Interviewer: The target is a DUF6894 domain-containing protein from Methylobacterium.

Target sequence: MPTRLYRFHCTDGHDLVADLRGKRLPTVALVRMHAERVALKLMRGGGKLDWSAWQVDVYDATGRPVTSKPFTDLLR

Starting nanobody, numbered sequentially along the chain: EVQLVESGGGLVQPGGSLRLSCAASGGAFNYGSYGWFRQAPGKEREFVAAITPLLGITAYADSVKGRFTISADNSKNTAYLQMNSLKPEDTAVYYCAKLNANRDYDWGQGTLVTVSS

In silico complex, binder last:
Amino acid sequence: MPTRLYRFHCTDGHDLVADLRGKRLPTVALVRMHAERVALKLMRGGGKLDWSAWQVDVYDATGRPVTSKPFTDLLR
Amino acid sequence: EVQLVESGGGLVQPGGSLRLSCAASGGAFNYGSYGWFRQAPGKEREFVAAITPLLGITAYADSVKGRFTISADNSKNTAYLQMNSLKPEDTAVYYCAKLNANRDYDWGQGTLVTVSS
């Protein structure tokens, strides 16, 4: 499968933690897995912050939205 | 509200080095993405470098790769631009910027860098 470039930005609607490089991935399943990894990495690095308003917004190379996942979905 | 204050600009000879600082206040530094842009007289503002500290990600314009290094110190709420091997073409006002949630920039006031004999 050919890989495509995706960008994994995190936001609470005020601040933006931008994915400046992106990641090339061949499947939507891997895109969803990487979105989870990005969110978990941010929460680990950010300490005890209230993450309830945060989400990962994934965009393709043309800037179109692909998927979005609230951080709260990852904290089960 | 985040405020950005640049410092470290000045006059330097070709081949020299400078370190620019961008101190952020009024917000959480480590939850943002920060960049440096520059504007030479009569030219449009151009991208130089950017960093997302929590993700450990950097990006550079091709014209500065290998010569400039962006870094951050979260304990000081400060981003740095280390500029080595400076050329007269690097002469510009350098601006720090924070990327906001609308994918637009909040700008600092700028610091002048002049590379000349």
């Amino acid at each position: 499968m050919p890989t495509r470039l995706y960008r994994f930005h995190c936001t609470d609607g005020h601040d933006l933690v931008a994915d400046l490089r992106g990641k090339r991935l061949p499947t939507v399943a891997l895109v969803r897995m990487h979105a989870e990894r990005v969110a978990l990495k941010l929460m680990r690095g950010g300490g005890k912050l209230d993450w309830s308003a945060w989400q990962v917004d994934v965009y393709d190379a043309t800037g179109r939205p692909v998927t979005s996942k609230p951080f709260t979905d990852l904290l089960r | 509200e985040v405020q950005l204050v640049e410092s470290g600009g000045g006059l330097v000879q070709p081949g020299g080095s400078l370190r620019l600082s961008c101190a952020a206040s009024g917000g959480a530094f480590n939850y943002g993405s920060y960049g440096w842009f520059r504007q030479a007289p009569g030219k449009e503002r151009e991208f130089v470098a950017a960093i997302t500290p929590l993700l450990g990600i950097t990006a550079y314009a091709d014209s500065v790769k290998g010569r400039f290094t962006i870094s951050a110190d979260n304990s000081k709420n400060t981003a740095y631009l280390q500029m080595n091997s400076l050329k007269p073409e690097d002469t510009a006002v350098y601006y720090c910027a924070k990327l906001n949630a609308n994918r637009d920039y909040d700008w600092g006031q700028g610091t002048l860098v002049t590379v000349s004999s």

Designer: All structures and binding effects described here are computed, not measured.

Interviewer: What does L54I do in the binder's CDR2?

Designer: L54 rests against the target's helical residues L42 and G46. Predicted affinity stays about level, so the parent sequence, the best design so far, is unchanged. Isoleucine reaches target V17, L42 and G45, apparently trading one hydrophobic fit for another.

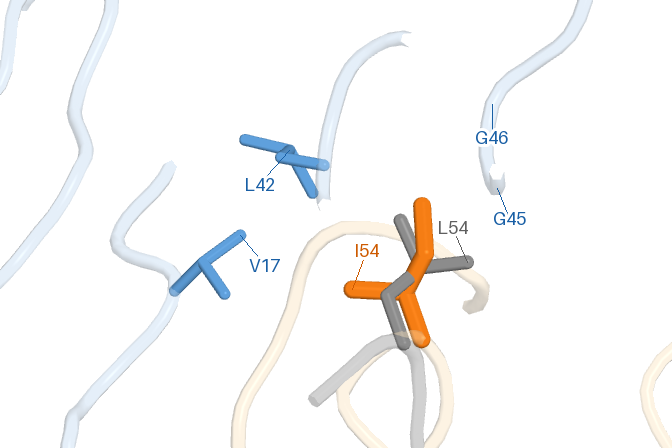
L54I near target V17, L42, G45 and G46, with the old side chain gray, the new one orange and target residues blue. In every panel, a dashed line is a polar contact in that particular model; some don't hold up in repeat predictions, and the text doesn't count them.

Interviewer: What about G32Y in CDR1 together with T52W?

Designer: Binder G32 grazes target L16 and V17. T52, in CDR2, touches target V17, A18 and L20 and hydrogen-bonds to the A18 backbone. This design is expected to be a weaker binder and is dropped. Its placement is uncertain; either large ring could be crowding the target loop.

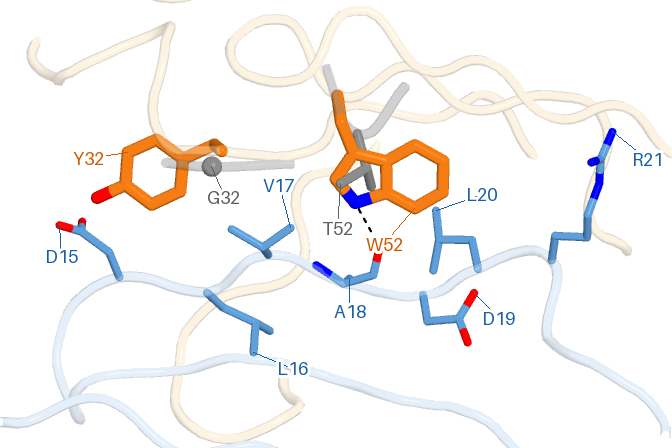
G32Y and T52W beside the target stretch from D15 to R21.

Interviewer: And S33F in CDR1?

Designer: The binder's serine hydrogen-bonds to the backbone of target A18. Predicted affinity falls, and the serine stays. No reliable binding geometry emerges, but phenylalanine lacks the hydroxyl and needs much more room.

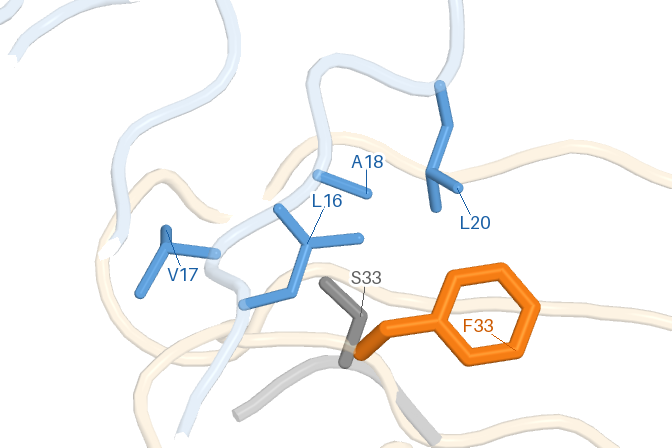
S33F laid onto the earlier design's pose, near target L16, V17, A18 and L20.

Interviewer: How does S33W fare?

Designer: It replaces the same serine bond to target A18 and is predicted to be harmful, so it is discarded. The pose is again uncertain. Tryptophan can donate a hydrogen bond, but is probably too bulky here.

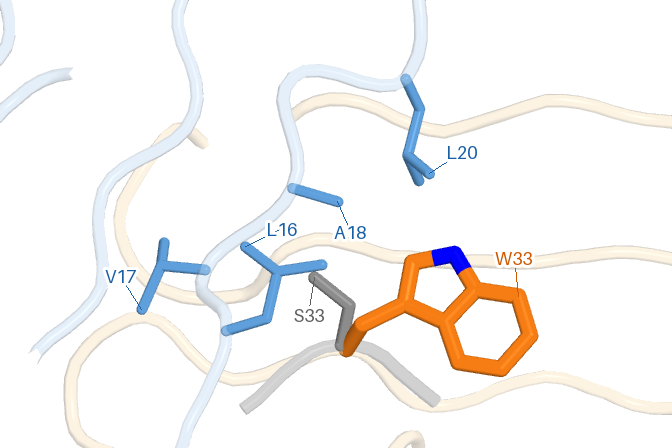
S33W laid onto the earlier design's pose, near target L16, V17, A18 and L20.

Interviewer: And S33Y?

Designer: Tyrosine swaps the serine hydroxyl that binds target A18 for one on a ring. The modelled interaction gets weaker, with no dependable pose, and serine remains. All three aromatics behave alike, suggesting that space beside the target backbone is tight.

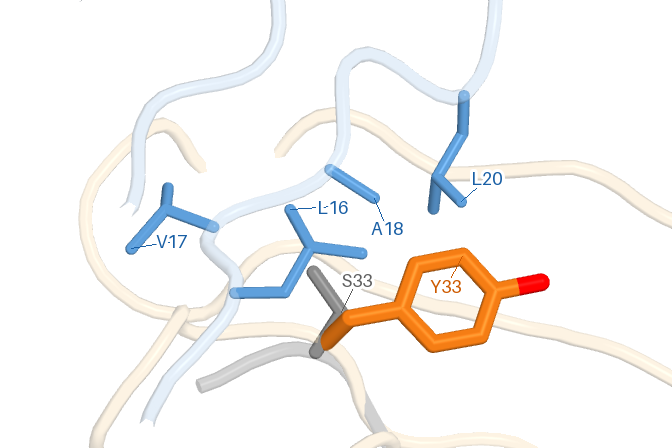
S33Y laid onto the earlier design's pose, near target L16, V17, A18 and L20.

Interviewer: What happens with L55V in CDR2?

Designer: Binder L55 contacts target V17 and V38, and its backbone hydrogen-bonds to K41. The substitution is predicted to be harmless but is not adopted. The binder shifts, putting valine against target L42, G45 and G46. Binder T52 loses its bond to target A18, while binder F47 and Y60 pick up target R21, so gains and losses may cancel.

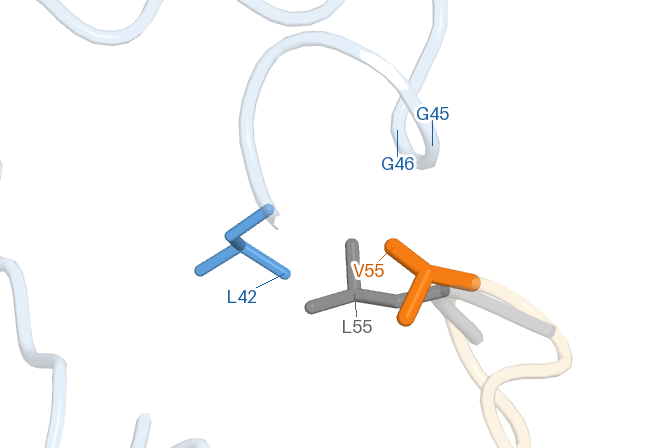
L55V with the old binder laid onto the new pose, near target L42, G45 and G46.

Interviewer: What does G32T do?

Designer: The binder's glycine lies lightly against target L16 and V17. Predicted affinity falls, so glycine is kept. The complex cannot be placed with confidence. Even a modest side chain may not fit, or CDR1 may need glycine's backbone flexibility.

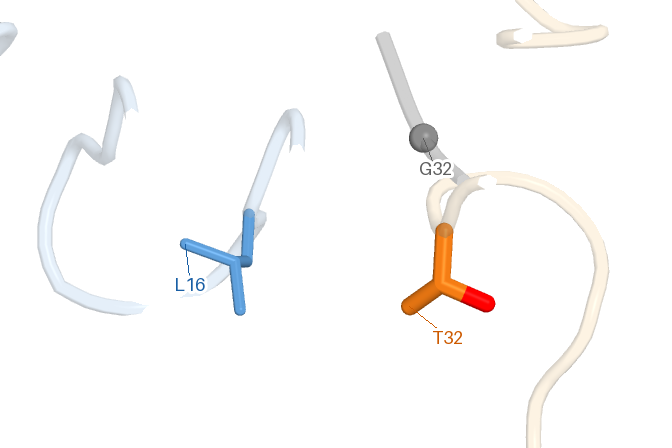
G32T beside target L16.

Interviewer: How about L54M?

Designer: The binder's leucine sits on target L42 and G46. The modelled interaction is essentially unchanged, as is the parent sequence. Methionine meets target L42 and G45, suggesting that this helix surface accepts several hydrophobic shapes.

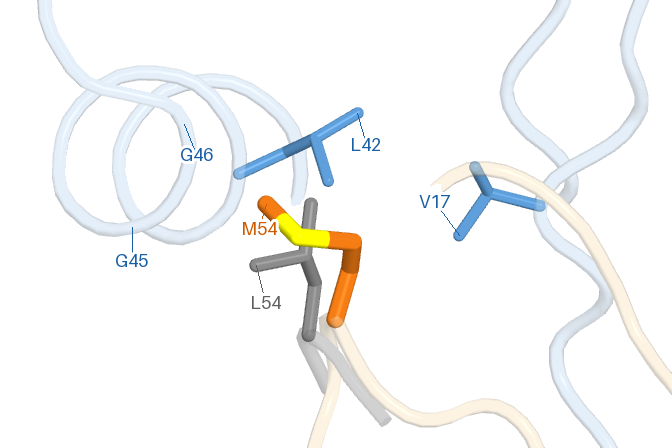
L54M near target V17, L42, G45 and G46.

Interviewer: And T52E?

Designer: Binder T52 nestles among target V17, A18 and L20, bonding to the A18 backbone. Glutamate is predicted to be harmful and is not kept. There is no trustworthy pose, but a longer, charged side chain probably suits these nonpolar neighbours poorly, and it cannot donate threonine's hydrogen bond.

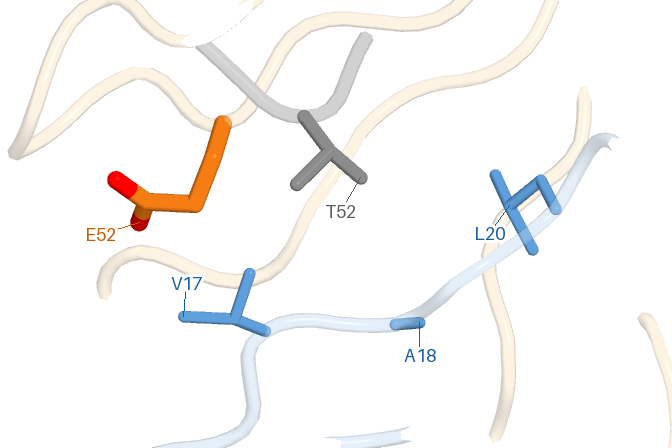
T52E near target V17, A18 and L20.

Interviewer: What comes of pairing Y31F with T58G?

Designer: Y31, in CDR1, leans on target L49 and W54; T58, in CDR2, hydrogen-bonds to target R21 through backbone and side chain. Predicted affinity hardly moves, and neither is retained. Phenylalanine adds contacts with target D15 and W51, while glycine gives up the R21 bonds and only brushes L20. The effects could offset each other, or both could be small.

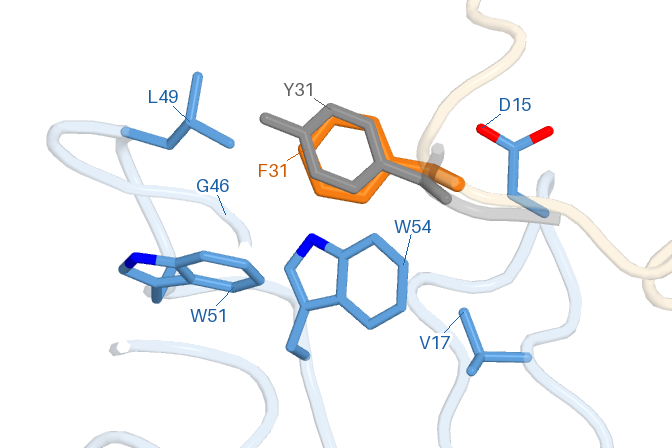
Y31F near target D15, V17, G46, L49, W51 and W54.

Interviewer: What about I57Q in CDR2?

Designer: The binder's isoleucine lies against target L20 and R21. Predicted affinity rises sharply, and this becomes the parent sequence. Glutamine keeps those contacts and hydrogen-bonds to target D19 and the backbone of L20 and R21, although binder T58 loses its R21 bonds. An amide both donates and accepts hydrogen bonds, so it likely satisfies polar groups that isoleucine could only cover.

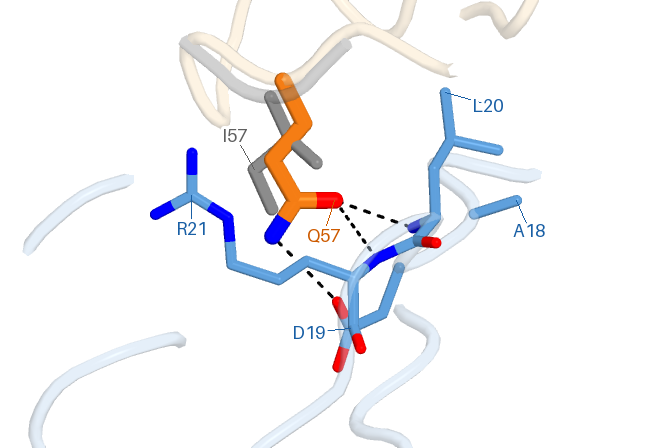
I57Q beside target A18, D19, L20 and R21.

Interviewer: On that parent, what do Y31R and S33G do together?

Designer: Binder Y31 now touches target D15, K48 and W54 and hydrogen-bonds to the G46 backbone; S33 bonds to the target's A18 backbone. The modelled interaction gets much weaker, and both are rejected. Arginine forms a salt bridge with target D15, and glycine makes a backbone bond with L16. The bonds to G46 and A18 disappear, which may outweigh those gains, though neither substitution can be blamed individually.

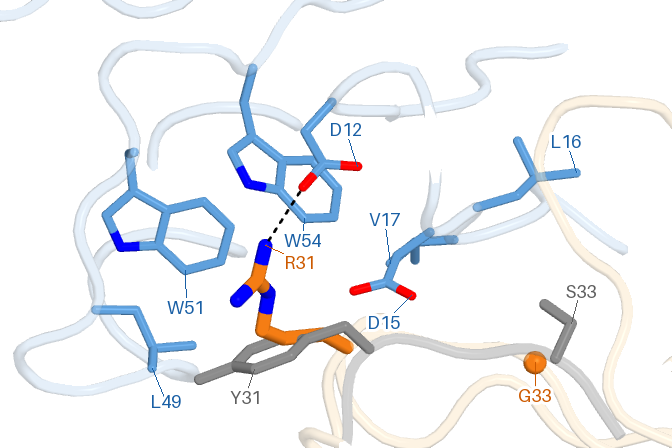
Y31R and S33G near target D12, D15, L16, V17, L49, W51 and W54.

Interviewer: And Q57K?

Designer: Binder Q57 hydrogen-bonds to target D19 and the L20 and R21 backbone. With lysine, the design is expected to be a far weaker binder, so glutamine stays. No convincing pose is found. Lysine might pair with target D19, but it cannot accept hydrogen bonds and would bring positive charge near R21.

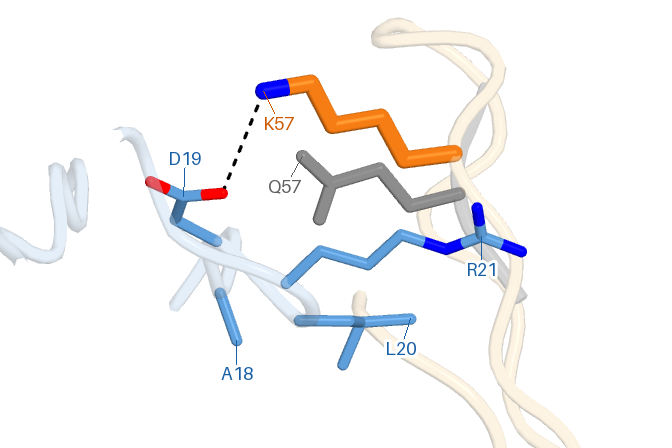
Q57K beside target A18, D19, L20 and R21.

Interviewer: How does L55Y fare alongside N100W in CDR3?

Designer: Binder L55 contacts target V17, D19 and L42, with a backbone bond to K41; N100 skims target H14 and L16. Predicted affinity falls steeply, and the pair is dropped. Tyrosine meets target V17, A18, D19 and V38 without the K41 bond, and tryptophan lies on H14 and D15. Binder T52, L99 and A101 each lose a contact, so one or both rings may displace their neighbours.

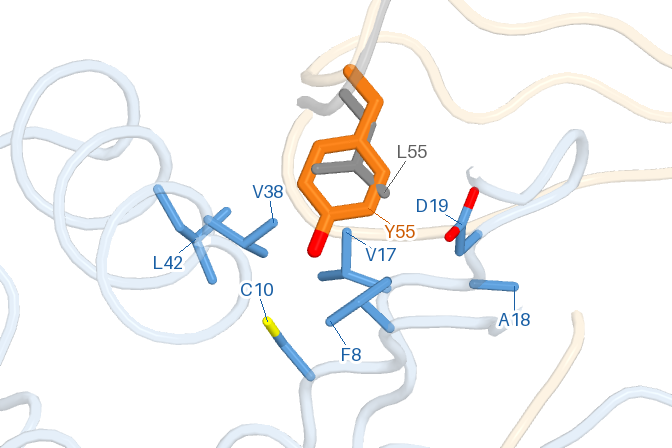
L55Y among target F8, C10, V17, A18, D19, V38 and L42.

Interviewer: What does T52W do on its own?

Designer: Binder T52 still touches target V17, A18 and L20 and bonds to the A18 backbone. The substitution is predicted to be very harmful, and threonine is retained. The binder's position becomes uncertain. Together with the glutamate result, this suggests a snug site that needs a small hydroxyl-bearing residue.

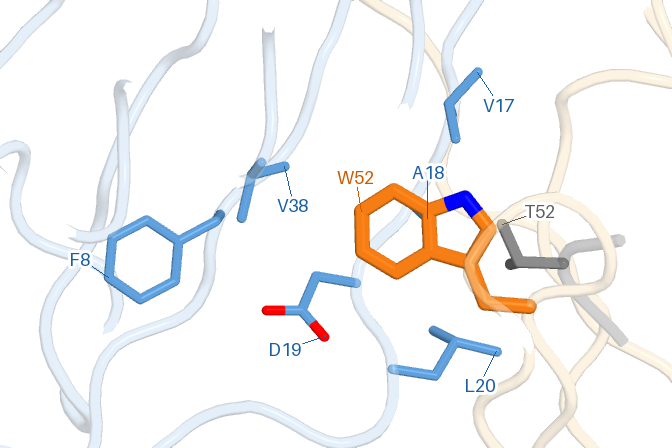
T52W near target F8, V17, A18, D19, L20 and V38.

Interviewer: And N100L?

Designer: The binder's asparagine makes only glancing contact with target H14 and L16. The modelled interaction gets stronger, and leucine joins the parent sequence. It just grazes target H14, D15 and L16, while binder Y31, L99 and A101 each lose a contact, so the contacts do not explain the gain.

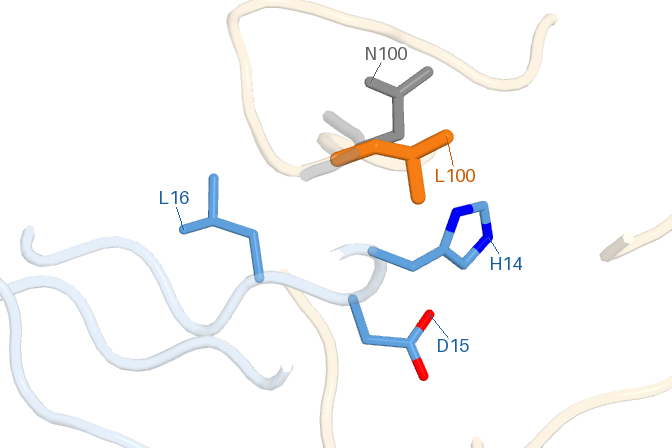
N100L beside target H14, D15 and L16.

Interviewer: What happens with Y31F alone?

Designer: In this parent, binder Y31 rests on target G46 and L49 and hydrogen-bonds to the G46 backbone. The substitution is predicted to be harmless, though tyrosine stays. Phenylalanine keeps both contacts without the bond, and binder A101 regains target G13. The ring seems to matter more than its hydroxyl.

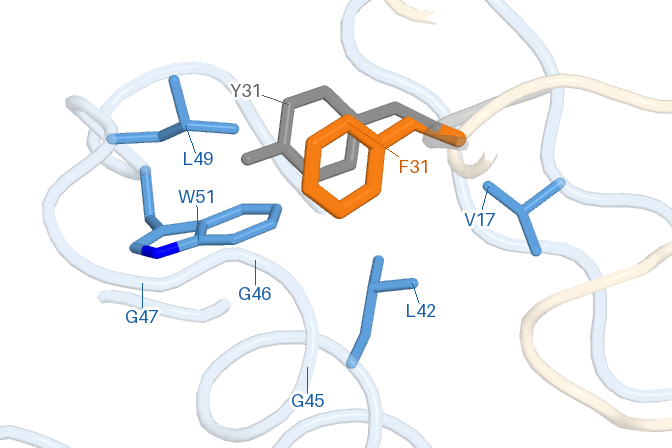
Y31F near target V17, L42, G45, G46, G47, L49 and W51.

Interviewer: What about S33T with L54A?

Designer: Binder S33 bonds backbone to backbone with target L16 and through its hydroxyl to the A18 backbone. Binder L54 covers target L42, G45 and G46. Predicted affinity rises, and both are carried forward. Threonine keeps serine's bonds, adds another to the L16 backbone and presses against A18. Alanine only brushes target K41 and L42, while binder Y31 gains L42. A closer fit at 33 is plausible, but the credit cannot be divided between the substitutions.

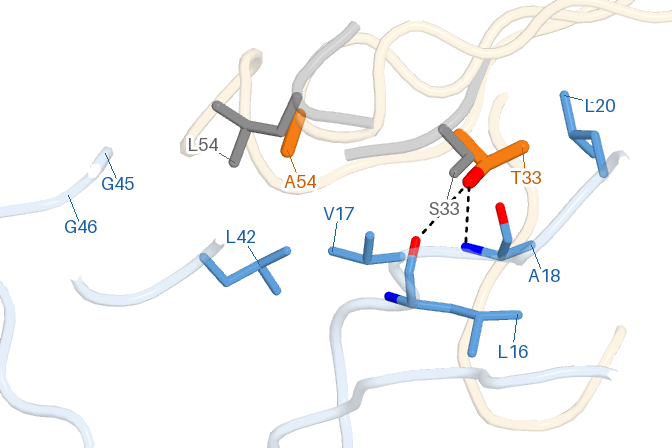
S33T and L54A near target L16, V17, A18, L20, L42, G45 and G46.

Interviewer: And L99I in CDR3?

Designer: Binder L99 now makes only faint contact with target L16. Predicted affinity holds roughly steady, so leucine remains. Isoleucine touches L16 just as lightly, and binder A101 loses target G13. With so little contact, the side chain's branching probably matters little.

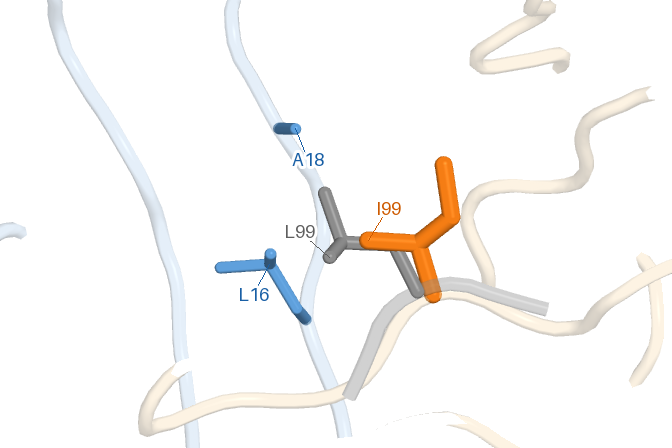
L99I near target L16 and A18.

Interviewer: Which design is best overall?

Designer: The one carrying S33T, L54A, I57Q and N100L. It is expected to be a much stronger binder than the start, and its interface is modelled with confidence.

Its sequence is: EVQLVESGGGLVQPGGSLRLSCAASGGAFNYGTYGWFRQAPGKEREFVAAITPALGQTAYADSVKGRFTISADNSKNTAYLQMNSLKPEDTAVYYCAKLLANRDYDWGQGTLVTVSS

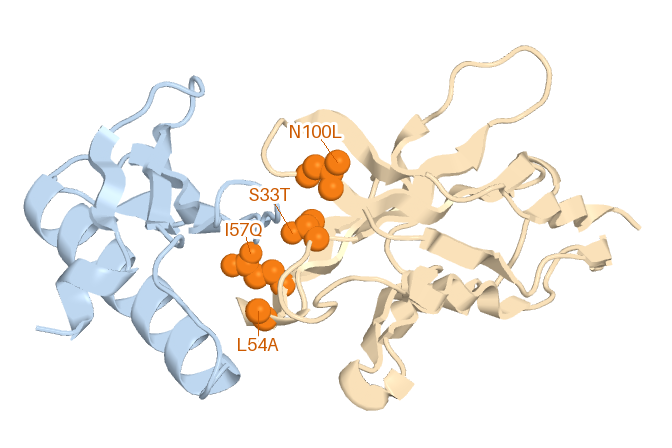
The final complex, with the target pale blue, the binder pale orange and side chains that differ from the start as orange spheres.

Interviewer: What does this target want from a binder?

Designer: The predictions favor hydrogen bonds along the target loop from H14 to R21, especially to its backbone. On the binder, that means small hydroxyl-bearing residues at 33 and 52, reaching target A18, and glutamine at 57, reaching D19, L20 and R21. Binder K98 pairs with target D15, A101 meets G13 and H14, and A50 touches L20, although those three positions are untested.

An aromatic ring at binder 31 suits the patch around target L42, G46, L49 and W51. Aliphatic residues are tolerated at 54, 55 and 99, and leucine is favored over asparagine at 100 for unclear reasons. The predictions argue for keeping glycine at 32 and avoiding aromatics at 33, tryptophan or glutamate at 52, and lysine at 57. The pairs Y31R with S33G and L55Y with N100W are also disfavored.